The target was a PIN domain-containing protein from Acidobacteriota.

Target sequence: MSSEFDHALRRLKPQKHRQPLKPRPESEMPFLEDDFVRPGSLLYDTTVYVDILQGRFPEAGEATLLAAHAWHSTVAQTELASVCALLDPARADSRDAVKQIAAAINRIPRHRTISPDPAIWFDAGILTGAFARLQSTPKAERRRILNDALIFATARKYGHAVLTRNIVDFDFLQQLDPSGRVLFYRSIRK

Starting sequence of the 92-residue minibinder: PTWFERVLAAVGDYSEEESRLLRRIFKPILNAALIMGGPDPDDLIDFITEFLAKVAEEEGPEVAAIMYKLFAEYFRRYLGESSPLYRFFASQ

Predicted complex (target, then binder):
């Protein structure tokens, strides 16, 4: 219905953003490692799954995951599915990675998995367009921004914070829509 | 030492070969629990214990008992002694 689209434009006001986005100082951003704050509900960005499976998720953040109400996005699952098809099937380590991703996705509770509705798609489209205009994002990169925007808009609608290591993109999305919440972390080396 | 080495050392004294085996069993179960997330400890308990029943069948009841101790020590370290997860796995 056109009223949902008009509402998204009126709320997000993309026309008011006229300057390139600049990264905020990290001291103004919430990081998982800095505090043992009760996280509430978290929507996992794709990087969380990859970092857990690869042993790159910070140890200090594991208690947060076990205490959090975890939510999952079909958009993040789509990105994981794409990785499974992109990996070289001739390599044993690639086949092992596909098995681990599949096992992880298959165990995600369906009642904690969210697909974007039309309002989320409208928000994500507006965020992606504003992001791309302000940052001069190449056309080839816009699909990645759209996926991030869909995850961000999903979390916002349901009152979750996005958990992610993708600081720059989600910082910019939050600047475009300050009503969305993000919790950052830094991956570790093994 | 790594977090796993610290947890393992608190549970017992194991050879390098035993440590590698225990890590290979423990880490994938922990990863799946971390992805599943909270906040209902009964769901996580049910999930982990289903895996540990298979560990008992495939690796023997002794290995499964060590897994219970590893999960108890992990939850004690990262969630504390008041956690329902710690209390359940410590009582097994």
């Amino acid at each position: 219905m056109s009223s949902e689209f008009d509402h998204a434009l009126r709320r997000l006001k993309p026309q008011k953003h006229r300057q390139p986005l600049k990264p905020r100082p990290e001291s103004e951003m919430p990081f998982l490692e800095d505090d043992f704050v009760r996280p509430g509900s978290l929507l996992y960005d794709t990087t969380v799954y990859v970092d857990i499976l690869q042993g790159r998720f910070p140890e200090a953040g594991e208690a947060t995951l076990l205490a959090a109400h975890a939510w999952h996005s079909t958009v993040a699952q789509t990105e994981l599915a794409s990785v499974c098809a992109l990996l070289d099937p001739a390599r044993a380590d690639s086949r092992d990675a596909v098995k681990q991703i599949a096992a992880a996705i298959n165990r995600i509770p369906r009642h904690r998995t969210i697909s974007p509705d039309p309002a989320i798609w409208f928000d994500a489209g507006i965020l992606t367009g504003a992001f791309a205009r302000l940052q001069s994002t190449p056309k080839a990169e816009r699909r990645r921004i759209l996926n991030d925007a869909l995850i961000f808009a999903t979390a916002r609608k349901y009152g979750h914070a996005v958990l992610t290591r993708n600081i720059v993109d989600f910082d910019f999305l939050q600047q475009l829509d300050p009503s969305g919440r993000v919790l950052f972390y830094r991956s570790i080396r093994k | 030492p790594t977090w796993f080495e610290r947890v393992l050392a608190a549970v017992g004294d194991y050879s390098e070969e035993e440590s590698r085996l225990l890590r290979r069993i423990f880490k994938p179960i922990l990863n799946a629990a971390l992805i599943m997330g909270g906040p209902d400890p009964d769901d996580l308990i049910d999930f982990i214990t289903e895996f540990l029943a298979k560990v008992a069948e495939e690796e023997g009841p002794e290995v499964a008992a060590i897994m219970y101790k590893l999960f108890a020590e992990y939850f004690r370290r990262y969630l504390g002694e008041s956690s329902p997860l710690y209390r359940f796995f410590a009582s097994q």

The site on the target combined nonpolar helix residues, including Ile52, Leu53, Leu65 and Leu66, with a strand around Ala70. It also held acidic Glu59 and Glu62 and basic Arg107 and Arg112. Every structure and binding outcome here was computed, not measured. Each design made one substitution in the parent sequence, meaning the best binder up to that point, and was compared with it.

## Design 1: position 31

Methionine in place of Asn31, in the binder's second helix, ranked worse. Both side chains rested against target Ile52, so the contacts did not explain the preference for the smaller, polar asparagine.

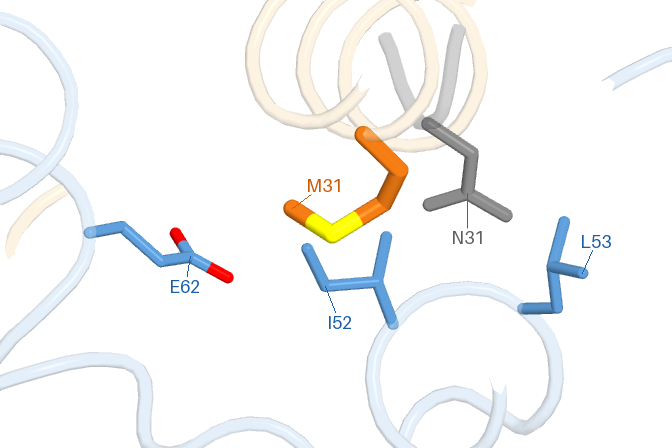
Methionine (orange) in place of Asn31 (gray), with target Ile52, Leu53 and Glu62 in blue. These views use one predicted model apiece and draw its polar contacts as dashes; only those that persist from model to model count as bonds in the text.

## Design 2: position 3

Methionine in place of Trp3, in the first helix, was predicted to strengthen binding, and this design became the parent sequence. Tryptophan had lain against target Glu59. Methionine kept that contact and added a hydrogen bond from its backbone to the same glutamate. The slimmer, flexible side chain may have let the start of the helix approach more closely.

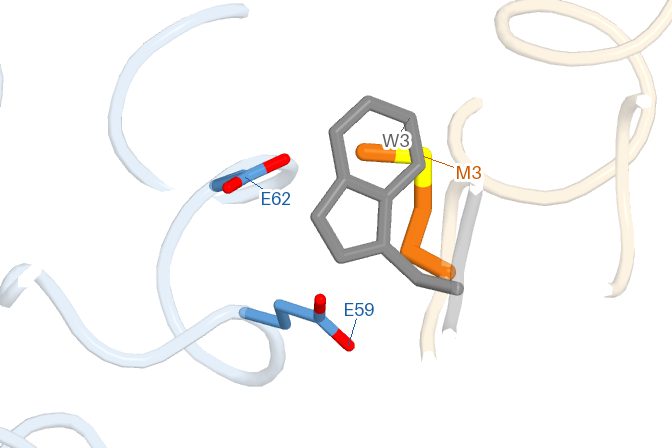
Methionine in place of Trp3, with target Glu59 and Glu62.

## Design 3: position 43

With glutamate in place of Asp43, in the third helix, the modelled interaction got stronger, and the substitution was carried forward. Aspartate had made no lasting contact with the target, whereas glutamate formed a hydrogen bond to target His111 and a salt bridge with Arg112. Its extra methylene probably brought the negative charge within reach. The backbone of binder Met36 also gained a hydrogen bond to target His72.

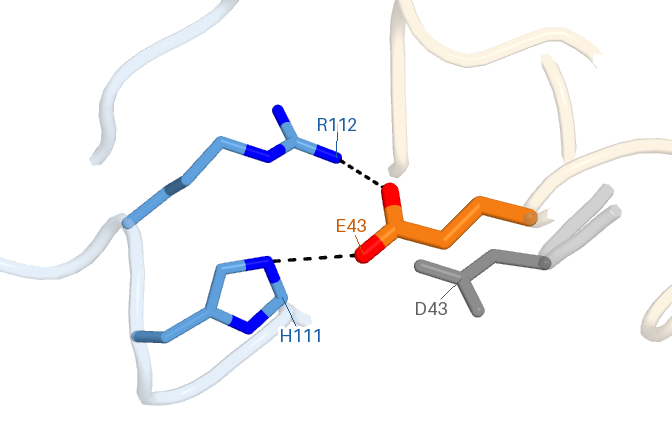
Glutamate in place of Asp43, with target His111 and Arg112.

## Design 4: position 37

Tryptophan in place of Gly37, in the loop after the second helix, was far inferior by the score. Glycine had only grazed the target. Tryptophan lay against target Leu66 and hydrogen-bonded to its backbone, while its own backbone bonded to Ala70 and Arg112. However, binder Leu34, Met36 and Gly38 lost their contacts with target Ile52, His72 and Leu65, respectively. The large ring apparently made room by displacing its neighbors.

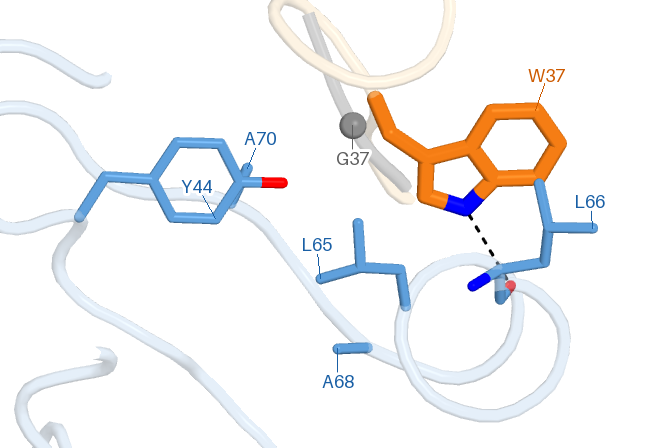
Tryptophan in place of Gly37, with target Tyr44, Leu65, Leu66, Ala68 and Ala70.

## Design 5: position 36

Tryptophan in place of Met36, at the end of the second helix, left the ranking essentially unchanged, and the parent sequence kept methionine. Either residue touched target Pro109 and bonded through its backbone to Arg112. The bond to target His72 disappeared, as did some backbone bonds of binder Gly38, with no clear effect on the outcome.

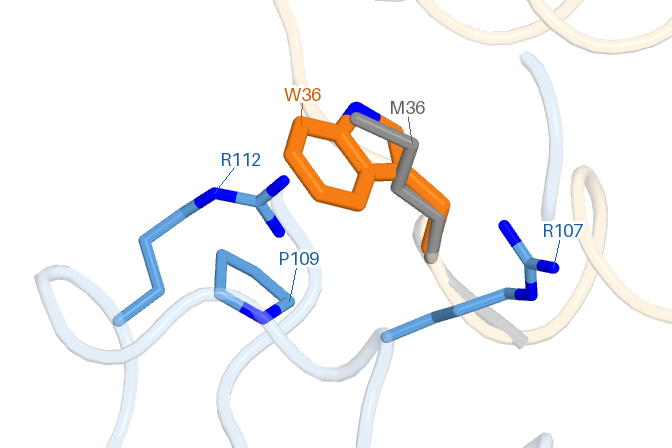
Tryptophan in place of Met36, with target Arg107, Pro109 and Arg112.

## Design 6: position 43

Lysine in place of Glu43 was computed to be unfavorable. The hydrogen bond to target His111 and the salt bridge with Arg112 both vanished, and lysine found no stable partner. Together with the aspartate comparison, this suggested that the position needed both reach and a negative charge to pair with the arginine.

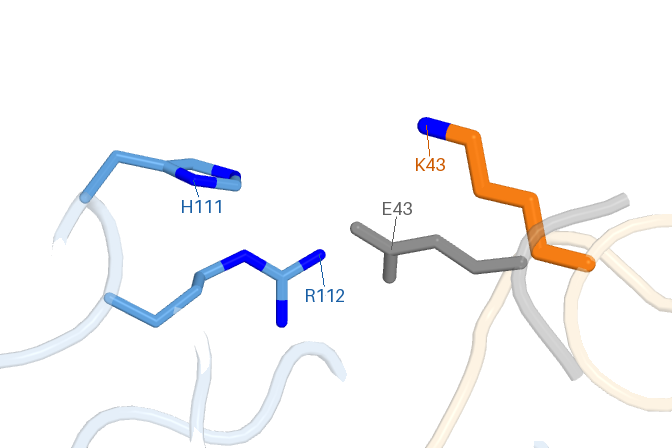
Lysine in place of Glu43, with target His111 and Arg112.

## Design 7: position 37

Methionine in place of Gly37 was predicted to weaken binding. Like tryptophan, it gained contact with target Leu66 and backbone bonds to Ala70 and Arg112. Meanwhile binder Gly38 lost its backbone bonds to target Leu65 and Ala68, and binder Met36 its bond to target His72. Even a flexible side chain seemed to disturb the fit of the loop.

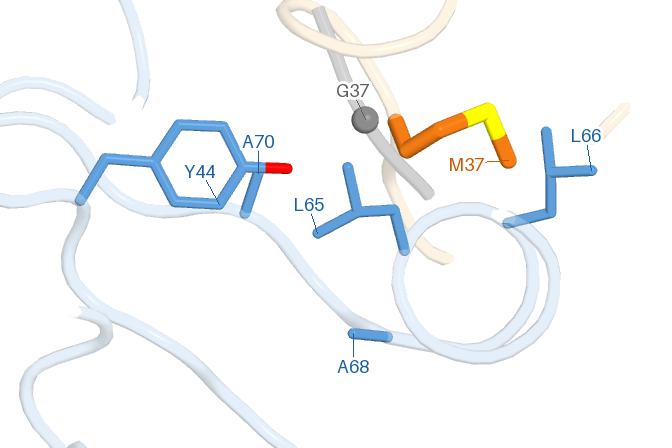
Methionine in place of Gly37, with target Tyr44, Leu65, Leu66, Ala68 and Ala70.

## Design 8: position 79

The design with lysine in place of Leu79, in the fourth helix, ranked worse. Leucine had nestled against target Ala63 and Leu66, while lysine only brushed them and Ala67. A charged group is costly to remove from water, which probably made lysine a poor cover for this nonpolar patch.

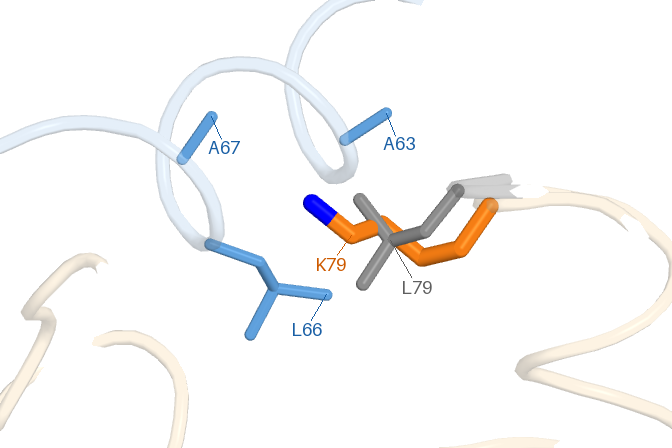
Lysine in place of Leu79, with target Ala63, Leu66 and Ala67.

## Design 9: position 35

Leucine in place of Ile35, in the second helix, was inferior by the score. Both isomers sat against target Tyr49, Ile52 and Leu53, but binder Met36, Gly38 and Leu79 lost contacts with target His72, Leu65 and Ala63, respectively. Moving the branch in the side chain may have shifted how the binder was seated, suggesting that shape mattered as well as hydrophobicity.

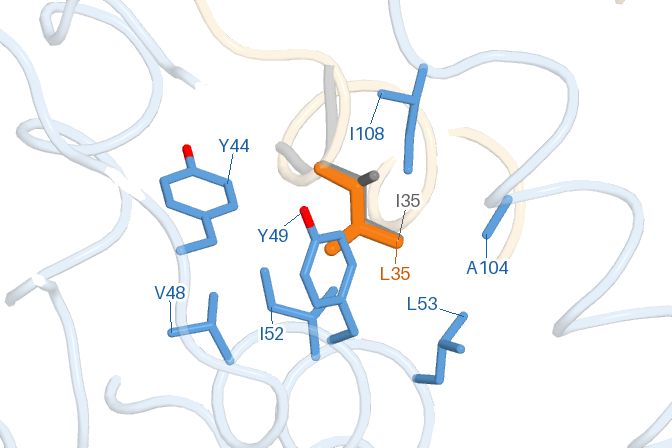
Leucine in place of Ile35, with target residues including Tyr49, Ile52, Leu53 and Ile108.

## Design 10: position 37

With glutamate in place of Gly37, the modelled interaction got much weaker. Glutamate touched target Leu66 and made backbone bonds to Ala70 and Arg112, but binder Leu34, Met36 and Gly38 lost the same contacts as with tryptophan. Crowding was again a likely cause, perhaps compounded by placing a charge beside nonpolar residues.

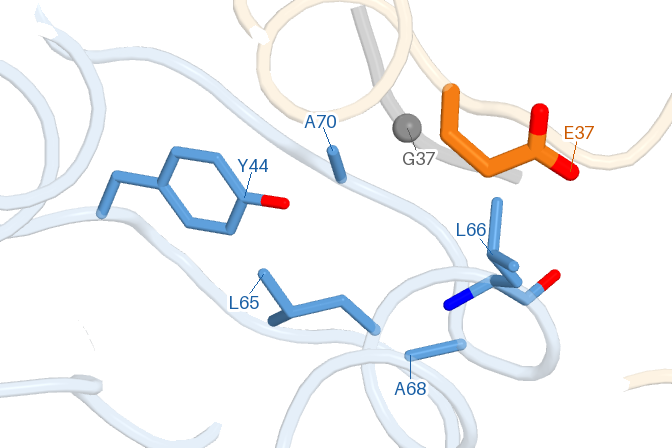
Glutamate in place of Gly37, with target Tyr44, Leu65, Leu66, Ala68 and Ala70.

## Design 11: position 44

Phenylalanine in place of binder Leu44, in the third helix, ranked about level with the parent sequence and was not kept. Leucine had only skimmed target Leu66, and the ring made fuller contact. Losses elsewhere, including the contact of binder Leu79 with target Ala63, may have offset that gain.

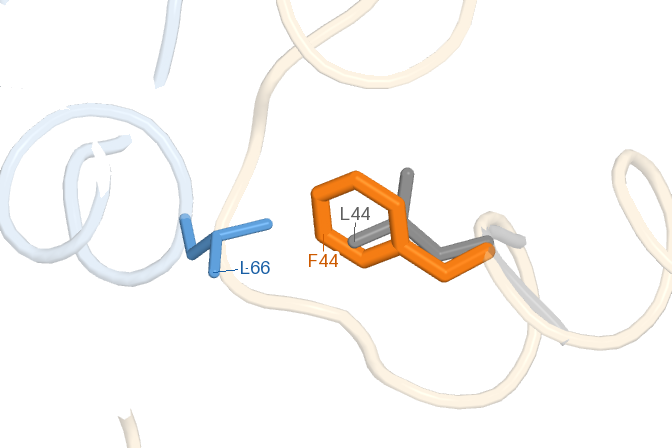
Phenylalanine in place of Leu44, with target Leu66.

## Design 12: position 44

Alanine in place of binder Leu44 was computed to be unfavorable. The light contact with target Leu66 was gone, and binder Gly38 lost backbone bonds to target Leu65 and Ala70. Since phenylalanine had been tolerated, nonpolar bulk here may have served to support the nearby loop.

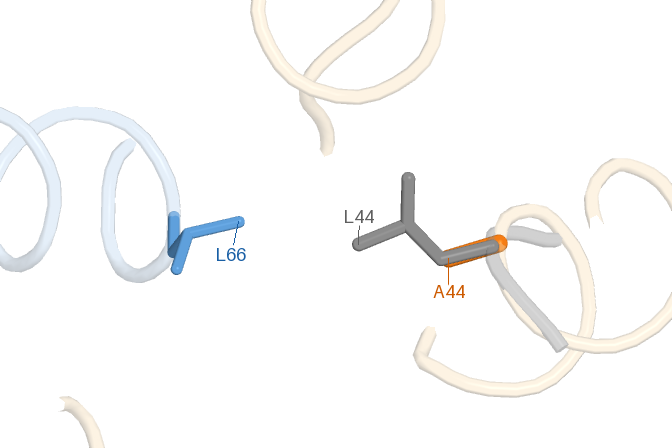
Alanine in place of Leu44, with target Leu66.

## Design 13: position 78

Glutamine in place of Tyr78, in the fourth helix, was superior by the score and joined Met3 and Glu43 in the parent sequence. In the previous parent, tyrosine had simply leaned on target Glu62, whereas glutamine hydrogen-bonded to it. A flexible amide plausibly suited that carboxylate better than a bulky ring. Binder Met36 also gained contact with target Arg107, although binder Tyr74 lost contact with target Leu66.

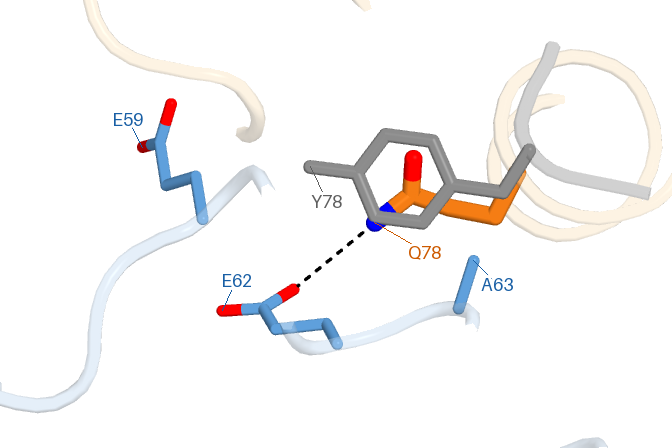
Glutamine in place of Tyr78, with target Glu59, Glu62 and Ala63.

## Design 14: position 36

Alanine in place of Met36 ranked worse than the new parent sequence. It retained the backbone bonds to target His72 and Arg112 and the contact with Pro109, but no longer reached Arg107. Binder Glu50 also lost its salt bridge to that arginine. Given the earlier tolerance of tryptophan, the position seemed to need a fairly large side chain.

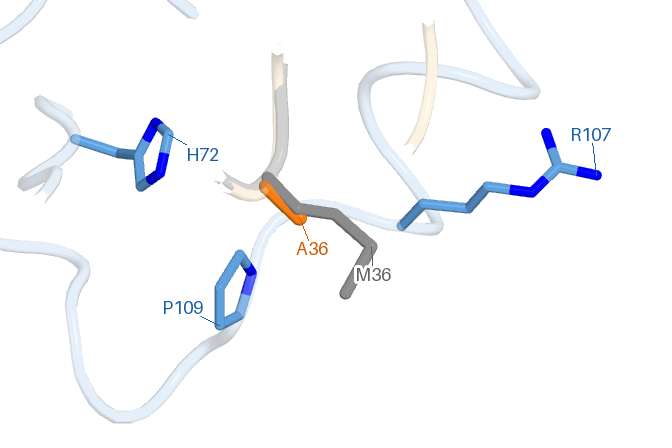
Alanine in place of Met36, with target His72, Arg107 and Pro109.

## Design 15: position 37

Glutamate in place of Gly37, now in the parent sequence carrying Gln78, was predicted to weaken binding. It kept glycine's backbone bond to target Arg112 and added contacts with Leu66 and Ala70. Yet binder Leu34 again parted from target Ile52, and target Glu59 lost its packing against binder Met3 and its salt bridge with binder Arg6. The disturbance appeared to extend well beyond the loop.

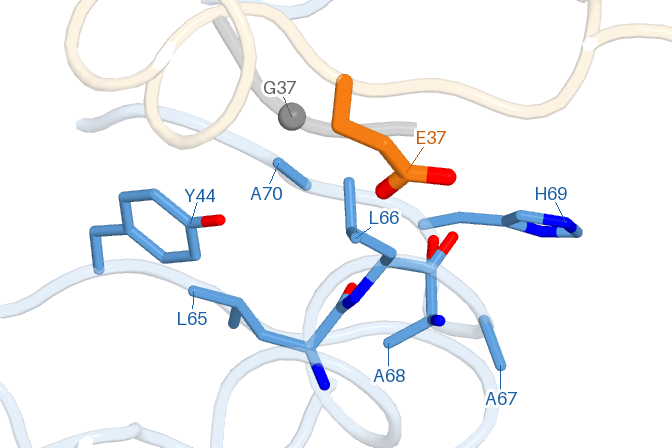
Glutamate in place of Gly37, with target Tyr44 and Leu65 through Ala70.

## Design 16: position 9

Serine in place of Ala9, in the first helix, was computed to be roughly neutral and was not carried forward. Neither residue had a persistent contact with the target. The salt bridge from binder Arg6 to target Glu59 was lost, which suggested that it contributed little on its own.

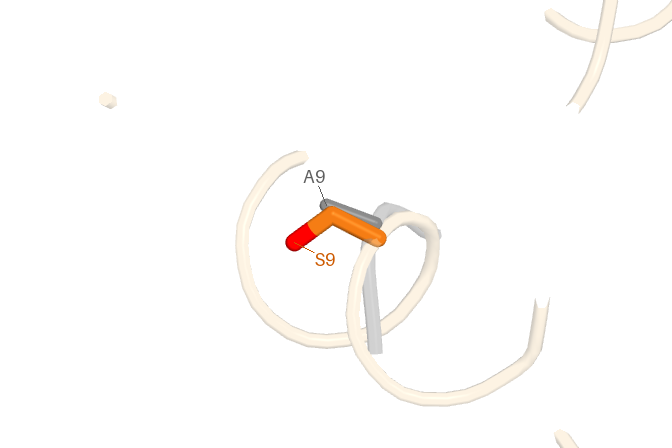
Serine in place of Ala9, with no target residue near enough to be drawn.

## Design 17: position 74

Valine in place of Tyr74, in the fourth helix, ranked far worse. Tyrosine had hydrogen-bonded to target Glu62, while the short, nonpolar valine made no sustained contact. Binder Gly38 also lost backbone bonds to target Leu65 and Ala70, and binder Lys54 came near the like-charged target Arg107. The tyrosine may therefore have both anchored and oriented the binder.

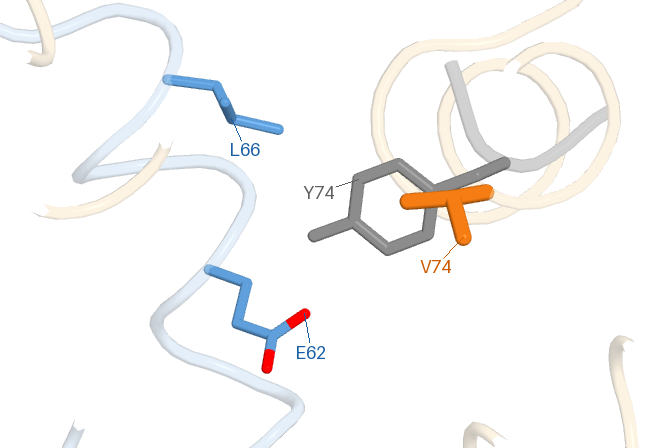
Valine in place of Tyr74, with target Glu62 and Leu66.

## Design 18: position 38

Glutamine in place of Gly38, in the loop, made the modelled interaction weaker. Glycine's backbone had hydrogen-bonded to target Arg112 and to the backbones of Leu65, Ala68 and Ala70. Glutamine exchanged all of this for contact with target Leu66. Glycine can adopt conformations and close approaches that other residues cannot, and these bonds probably depended on that freedom.

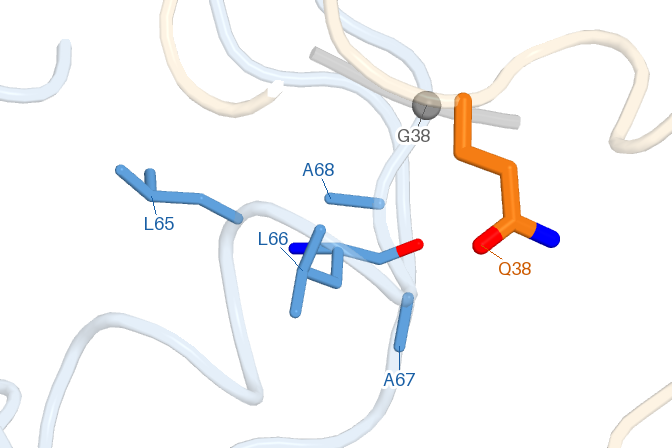
Glutamine in place of Gly38, with target Leu65, Leu66, Ala67 and Ala68.

## The resulting binder and the target's preferences

The best overall was design 13, which carried methionine in place of Trp3, glutamate in place of Asp43 and glutamine in place of Tyr78. It ranked far better than the starting sequence, and its interface was predicted with confidence.

Final sequence: PTMFERVLAAVGDYSEEESRLLRRIFKPILNAALIMGGPDPDELIDFITEFLAKVAEEEGPEVAAIMYKLFAEYFRRQLGESSPLYRFFASQ

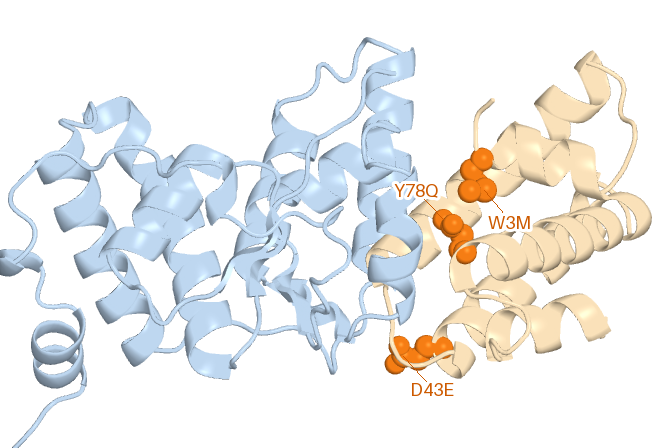
The final complex, with the target in pale blue, the binder in pale orange and the side chains that differ from the start as orange spheres.

The predictions favored a nonpolar center, with binder Leu34 and Ile35 against the target helix bearing Ile52, and binder Leu34, Phe75 and Leu79 around target Leu66. Isoleucine was preferred to leucine at binder position 35, and large nonpolar side chains to alanine at 36 and 44. In the adjoining loop, glycine was favored at both 37 and 38, apparently letting the binder's backbone pair with the target's.

Around this center, the predictions favored polar groups able to reach a partner: binder Glu43 for target His111 and Arg112, and binder Tyr74 and Gln78 for target Glu62. Methionine was preferred to tryptophan at binder position 3, and asparagine to methionine at 31. The substitutions to avoid included lysine at 43 or 79 and, above all, valine at 74 and tryptophan or glutamate at 37, where new local contacts came with the loss of others.